# Side-chain replacements in a nanobody against a bacterial DUF5655 domain-containing protein

Target sequence: MTETEYTVDELFIGKAPTVRAVYDKLLTHLRTFGPVHEQPKKTSIHLANTSGFAGVHTRKNYFILNIRSDHPIDSPRIVKAEQVSKSRYHQEVKIESLDDVDVELLAWLKEAYDLSR

Starting nanobody sequence: QVQLQESGGGLVQAGGSLRLSCTTSGFTGSIYYMSWFRQAPGEEREFVGRIYLTGGELRYADSVKGRFTISRDNAKNTFYLQMNSLKTEDTAVYYCAALEYRTFNRYWGQGTQVTVSS

Modelled complex:
Amino acid sequence: MTETEYTVDELFIGKAPTVRAVYDKLLTHLRTFGPVHEQPKKTSIHLANTSGFAGVHTRKNYFILNIRSDHPIDSPRIVKAEQVSKSRYHQEVKIESLDDVDVELLAWLKEAYDLSR
Amino acid sequence: QVQLQESGGGLVQAGGSLRLSCTTSGFTGSIYYMSWFRQAPGEEREFVGRIYLTGGELRYADSVKGRFTISRDNAKNTFYLQMNSLKTEDTAVYYCAALEYRTFNRYWGQGTQVTVSS
């Protein structure tokens, strides 16, 4: 193992307990779609099946969720949006509580997951 | 059985217009949005535009904004893509797709060829 190897647990050190609780709820729902691989990086967790479909950037009291899409998402919940190629969009959503993991968010993530198959 | 069928493609000269149709049938739940996508040979499929059925809100890709218009005829279960001021780079197979609200499943048509000659 190299000194640069990262773990999921490390990304929650120093963060409010609710940040991990919300992440765990999200992951439980995502795994109802199929396999999900957690790929911890220095400052984020990439979520993948065959390819990446989302990214989690932890902060002290919330996390930012980056969602893959083949179209722009129109919602006041989107705090940042970017078209990265003709076929690929990324949108960022701030996730602060268990209530933010709702039907709308899961619909966006289901579409992202299906792109990653 | 959910089905989407595109029609109205063909050959047109640059600067010309075409109207594509997408007829839907077999949906048991609500359609959340209907989208148009296109794919040129050797390229990835790209978003063209979307209409949300609840409010009728529209979104277009920057490359077609101002030239393409999506509309709906509820009586015929049909969505349209009006394409004006066509360019050779608009040449592609055009697909309609619909997201069913409850299932989050997205269904696709078979596609219709649009060829814009210079």
């Amino acid at each position: 193992m190299t000194e640069t190897e990262y773990t999921v647990d490390e990304l929650f050190i120093g963060k409010a307990p609710t940040v991990r609780a919300v992440y765990d709820k999200l992951l439980t729902h995502l795994r109802t779609f199929g396999p999900v691989h957690e790929q911890p990086k220095k400052t984020s967790i990439h979520l993948a099946n065959t390819s990446g479909f989302a990214g989690v950037h932890t902060r002290k009291n919330y996390f930012i969720l980056n969602i893959r899409s083949d179209h722009p998402i129109d919602s006041p919940r989107i705090v940042k949006a970017e078209q990265v190629s003709k076929s690929r969009y990324h949108q960022e959503v701030k996730i602060e509580s268990l209530d933010d993991v709702d039907v709308e968010l899961l619909a966006w993530l289901k579409e992202a997951y299906d792109l990653s198959r | 059985q959910v089905q989407l069928q595109e029609s109205g493609g063909g050959l047109v000269q640059a600067g010309g217009s075409l109207r594509l149709s997408c007829t839907t049938s077999g949906f048991t739940g609500s359609i959340y949005y209907m989208s148009w996508f296109r794919q040129a040979p050797g390229e990835e499929r790209e978003f063209v535009g979307r209409i949300y059925l609840t409010g009728g809100e529209l979104r277009y890709a920057d490359s077609v904004k101002g030239r393409f218009t999506i509309s709906r005829d509820n009586a015929k279960n049909t969505f349209y893509l009006q394409m004006n001021s066509l360019k050779t780079e608009d040449t592609a197979v055009y697909y309609c797709a619909a997201l069913e609200y409850r299932t989050f499943n997205r269904y696709w048509g078979q596609g219709t060829q649009v060829t814009v000659s210079s």

The site on the target has a helical part, including V103, L106, A107, W108, K110 and E111, and a loop part, including D70, H71, P72, D74, K86 and S87. In the starting design, the binder's CDR3 lies along the helix and its CDR2 faces the loop around target P72, while framework residues meet target D70, H71, P72, K86 and S87. Residues are numbered sequentially along each chain, without an antibody numbering scheme.

All structures and outcomes here are computed predictions, and none has been measured in an experiment.

## R106K

The R106K variant is predicted to bind the target far worse than the starting design. Binder R106, in CDR3, forms salt bridges with target D70 and E111, and lysine keeps them. However, binder Y33 and R50 lose their hydrogen bonds to target H71. The broad guanidinium group of arginine may hold this region in an arrangement that positive charge alone cannot maintain.

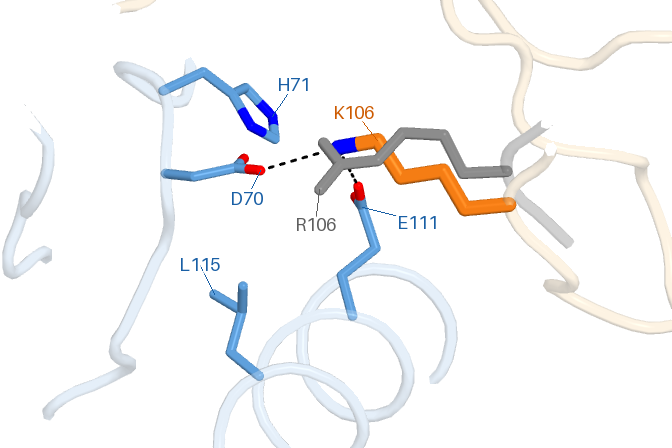
R106K is shown with target D70, H71, E111 and L115, with the old side chain gray, the new one orange and target residues blue. These views use one predicted model apiece and draw its polar contacts as dashes; the text follows the consensus of the predictions, so the two can differ.

## Y33H

For variant Y33H, predicted target affinity is far lower than that of the starting design. Binder Y33, in CDR1, hydrogen bonds to target H71 and E111 and rests against E111, linking the loop to the helix. Histidine retains only the bond to E111, probably because it is too short to span the gap. A new contact between binder Y32 and target A107 does not compensate.

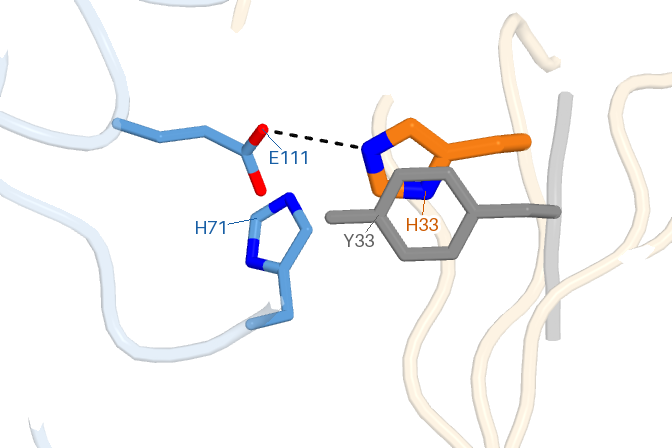
Y33H is shown with target H71 and E111.

## Y33K

With Y33K, predicted binding to the target moves sharply downward. Lysine hydrogen bonds to target H71 and forms a salt bridge with E111, and binder E46 gains a salt bridge to target K86. The packing against E111 is lost, as it is with histidine, which suggests that the tyrosine ring matters alongside its hydroxyl. The starting design remains the best design so far.

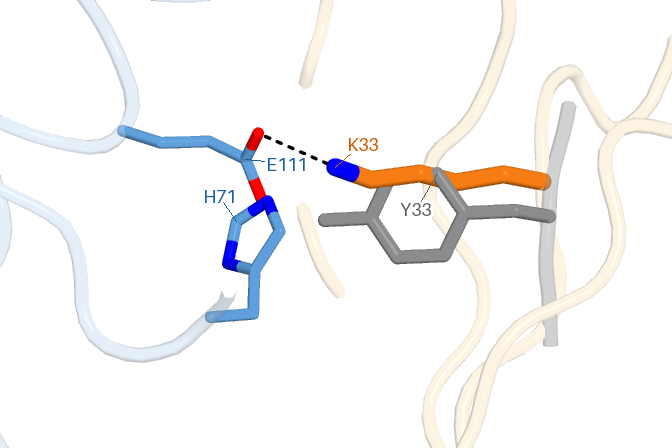
Y33K is shown with target H71 and E111.

## L99F

The L99F variant is predicted to bind the target better. Binder L99, in CDR3, lies against target E111, whereas phenylalanine also reaches A107. Binder F104 gains a contact with target F33 as well. The larger, flat ring plausibly covers helix surface that the small alanine leaves open. This candidate becomes the best design so far.

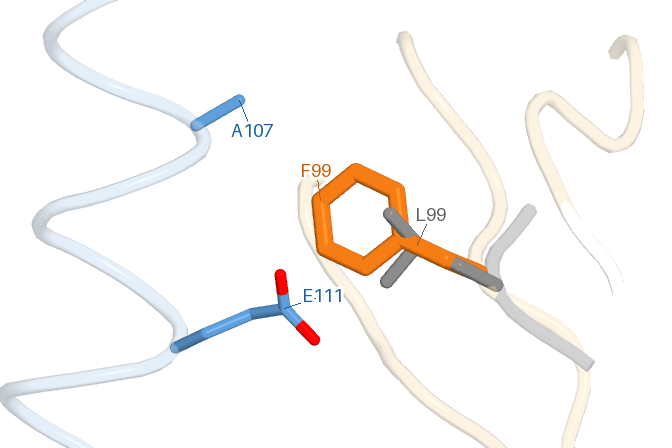
L99F is shown with target A107 and E111.

## E57D

For variant E57D, computed affinity is similar to that of the best design so far. Binder E57, in CDR2, places a negative charge near target D74, and the shorter aspartate makes no lasting contact with the target. Separating the like charges brings no evident benefit, so the repulsion may be weak. E57 is retained.

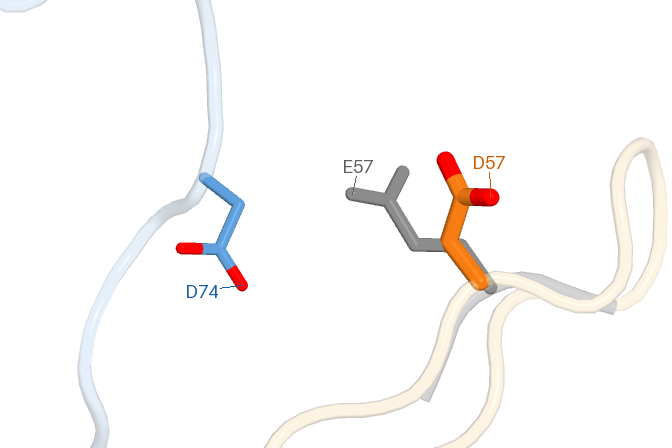
E57D is shown with target D74.

## Y52H

With Y52H, predicted binding shows no clear shift. Binder Y52, in CDR2, only grazes target D74, and histidine has no persistent partner. There appears to be little to lose at this position in the present design, and the replacement is not carried forward.

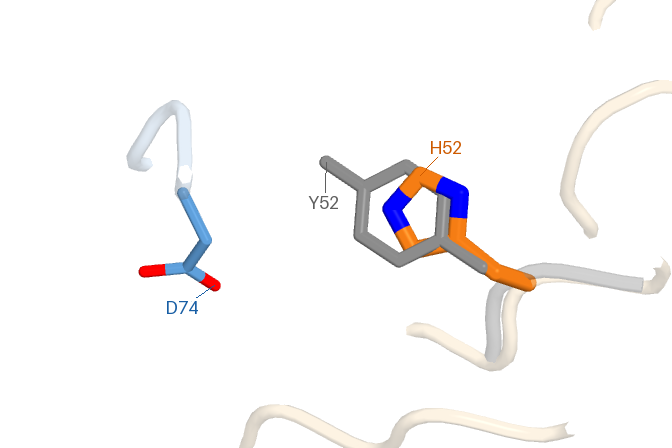
Y52H is shown with target D74.

## Y101L

The Y101L variant is expected to bind the target better. Binder Y101, in CDR3, sits against target V103, while leucine only brushes V103 and A107. These lighter contacts do not explain the gain, although a smaller side chain might let CDR3 settle more easily along the helix. Y101L joins L99F in the best design so far.

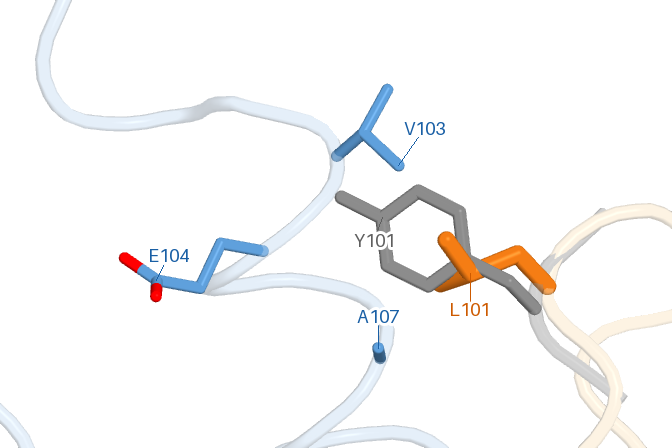
Y101L is shown with target V103, E104 and A107.

## F104W

For variant F104W, modelled affinity is far lower than that of the best design so far. Binder F104, in CDR3, nestles among target F33, V103, L106, A107 and K110, with a backbone hydrogen bond to K110. Tryptophan keeps these interactions except the one with V103, and binder Y32 gains a contact with target A107. The bulkier indole probably fits this largely nonpolar patch poorly, and F104 stays.

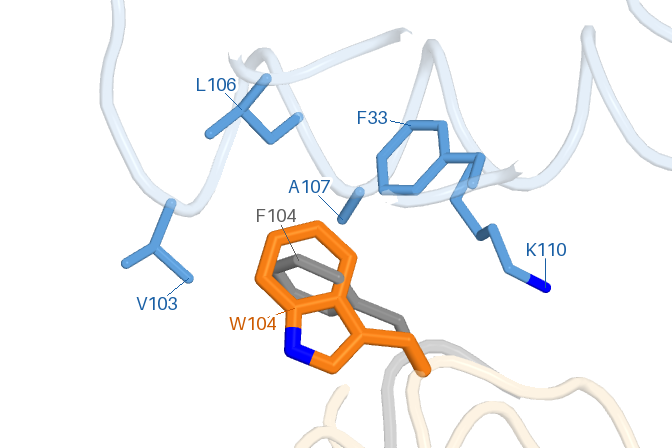
F104W is shown with target F33, V103, L106, A107 and K110.

## F99I

With F99I, predicted binding falls steeply. Isoleucine still meets target E111 but no longer reaches A107. Binder F104 also loses its packing against target L106 and its backbone hydrogen bond to K110. A shorter, β-branched residue at position 99 thus seems to unsettle another part of CDR3, and the candidate is set aside.

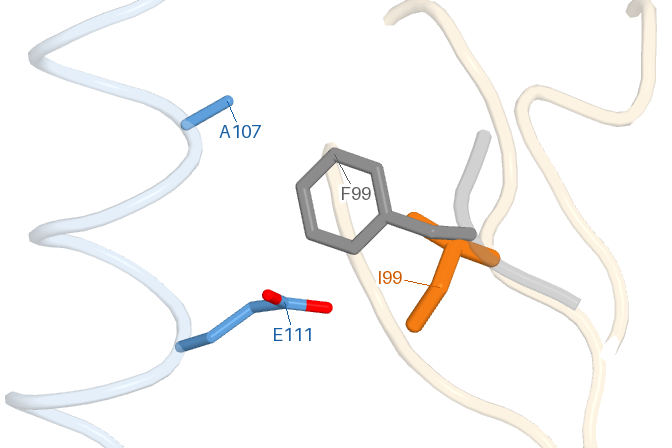
F99I is shown with target A107 and E111.

## F99Y

The F99Y variant is predicted to bind about as well as the best design so far. Tyrosine preserves the ring contacts with target A107 and E111 and adds a hydrogen bond to the A107 backbone. Binder Y32 also gains a hydrogen bond to target W108. These bonds may only repay the cost of removing polar groups from water. F99 is kept.

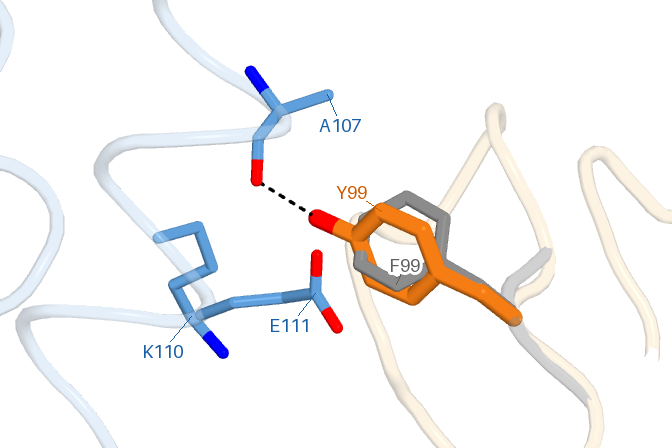
F99Y is shown with target A107, K110 and E111.

## R50I

For variant R50I, predicted affinity is higher than that of the best design so far. Binder R50, in CDR2, hydrogen bonds to target H71 and the P72 backbone and forms a salt bridge with D74. Isoleucine exchanges all of these for packing against H71. Elsewhere, binder F37 gains contact with target H71, and binder Y32 both hydrogen bonds to and leans on target W108.

Arginine is costly to desolvate and confine, so its polar contacts may be worth less than they appear, and a compact residue may let its neighbours approach the target more closely. R50I is carried forward with L99F and Y101L.

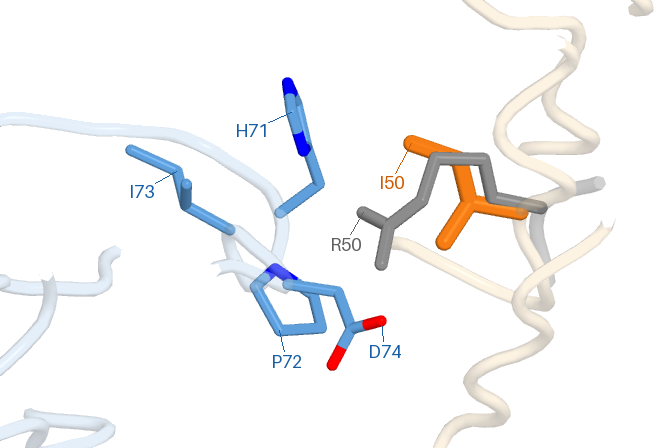
R50I is shown with target H71, P72, I73 and D74.

## F99L

With F99L, which restores the starting residue, predicted binding moves downward. Leucine keeps the contact with target E111 and gives up A107. Binder Y32 no longer rests on target W108, and the hydrogen bonds from the binder's F104 backbone and N105 to target K110 disappear. This supports the inference that an aromatic ring at position 99 helps seat CDR3 on the helix, and F99 stays.

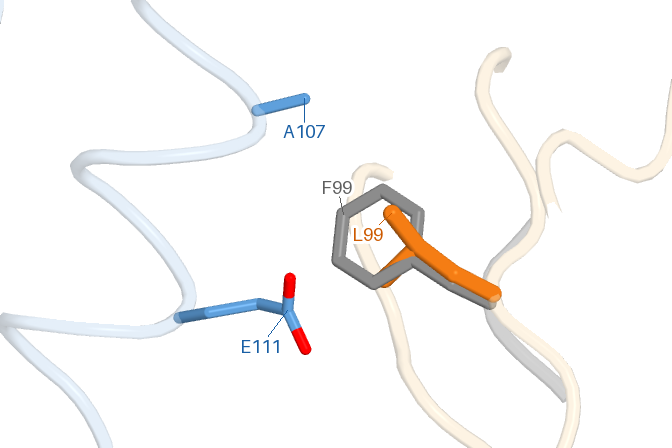
F99L is shown with target A107 and E111.

## F104M

The F104M variant is expected to bind the target about the same. Methionine loses the contact with target F33 but keeps V103, L106, A107 and K110, along with the backbone hydrogen bond. Unlike tryptophan, this flexible nonpolar side chain appears able to conform to the patch, so fit may matter more here than aromaticity. The best design so far is unchanged.

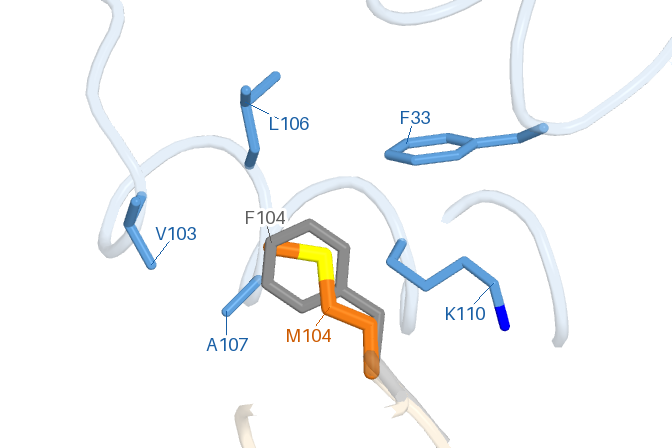
F104M is shown with target F33, V103, L106, A107 and K110.

## I50G

For variant I50G, computed affinity is close to that of the best design so far. Glycine loses the packing against target H71, and binder Y33 loses its hydrogen bond to that residue. Binder Y52 leaves its bond to the target P72 backbone and instead packs against and hydrogen bonds to H71. Binder Y32 gains a hydrogen bond to target E104, and the charge of binder E57 is no longer close to target D74.

These rearrangements may offset the missing side chain. They also suggest that the benefit of R50I owes much to the removal of arginine. I50 is retained.

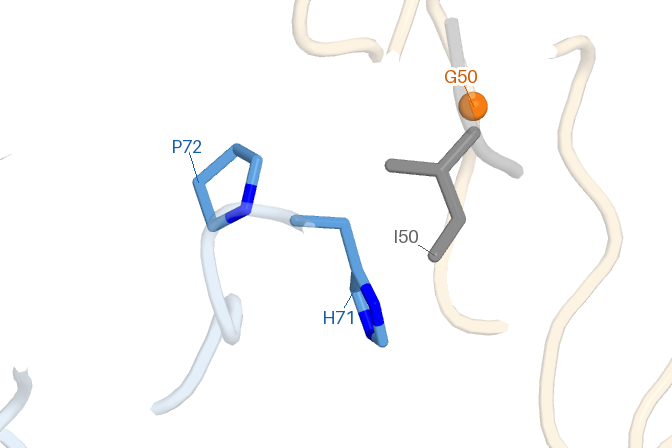
I50G is shown with target H71 and P72.

## N105I

With N105I, predicted binding stays about level. Binder N105, in CDR3, hydrogen bonds to target K110, whereas isoleucine makes no stable contact. The bond seems to contribute little, as is common when water can take the place of a lysine's partner. The replacement is not adopted.

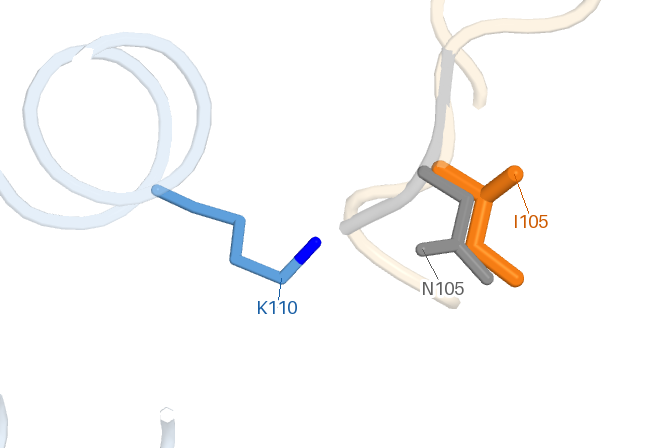
N105I is shown with target K110.

## F99Y in the presence of I50

The F99Y variant, now made in the design carrying I50, is again predicted to bind about the same. Tyrosine covers target A107 and E111 and hydrogen bonds to the A107 backbone. Binder L101 gains packing against target V103, while binder N105 loses its bond to target K110. The two aromatic residues appear interchangeable in both settings, and F99 remains.

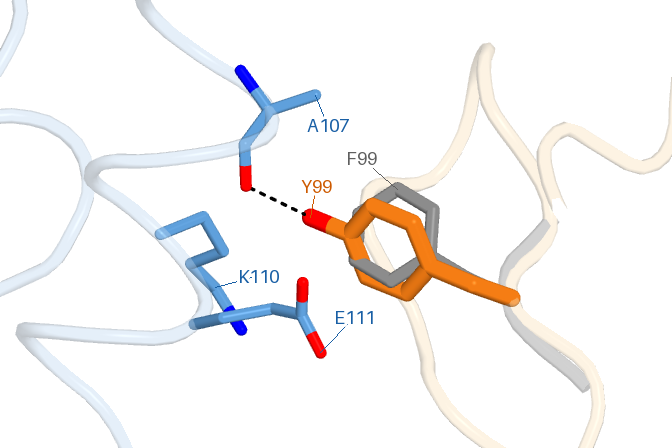
F99Y is shown with target A107, K110 and E111.

## E57K

For variant E57K, modelled affinity is similar to that of the best design so far. Lysine removes the like-charge pairing with target D74 and still lies against that residue, but it forms no salt bridge. Together with E57D, this suggests that charge at binder position 57 has little influence. The replacement is not kept.

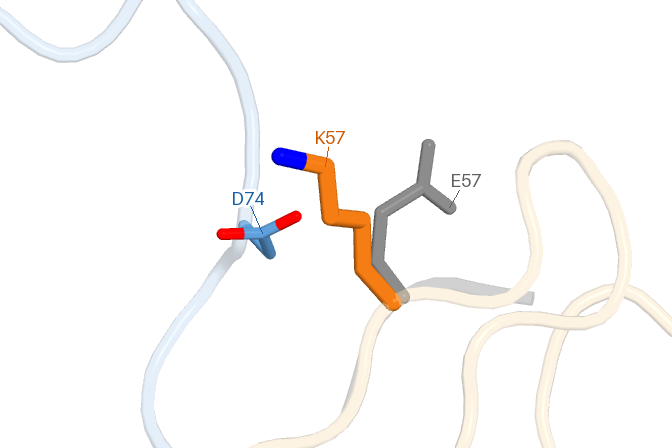
E57K is shown with target D74.

## The design with R50I, L99F and Y101L

The best design overall carries R50I, L99F and Y101L. It is predicted to bind far better than the starting design, and its interface is modelled with confidence.

Final nanobody sequence: QVQLQESGGGLVQAGGSLRLSCTTSGFTGSIYYMSWFRQAPGEEREFVGIIYLTGGELRYADSVKGRFTISRDNAKNTFYLQMNSLKTEDTAVYYCAAFELRTFNRYWGQGTQVTVSS

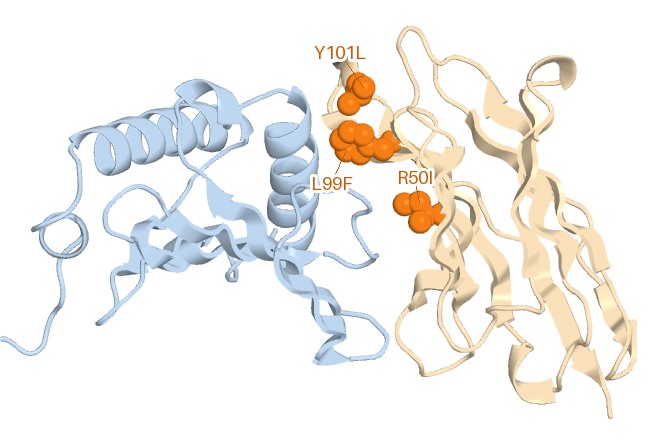
The whole final complex is shown with the target pale blue, the binder pale orange and the side chains that differ from the start as orange spheres.

## What the predictions favor for this target

Along the target helix, the predictions favor nonpolar side chains of suitable size. Binder position 99 does best with phenylalanine or tyrosine, which span target A107 and E111. Position 104 accepts phenylalanine or methionine against target V103, L106, A107 and K110, and position 101 does better with leucine than with tyrosine.

Between helix and loop, they favor tyrosine at binder position 33, linking target H71 and E111, and arginine at position 106, pairing with target D70 and E111. Beside H71, binder position 50 does better with isoleucine than with arginine, and glycine performs about as well as isoleucine. The replacements tried at binder positions 52, 57 and 105 make little difference.

The choices to avoid in the binder are leucine or isoleucine at 99, tryptophan at 104, histidine or lysine at 33, lysine at 106 and arginine at 50. Across these candidates, predicted binding appears to depend more on side-chain shape and fit than on added hydrogen bonds or salt bridges.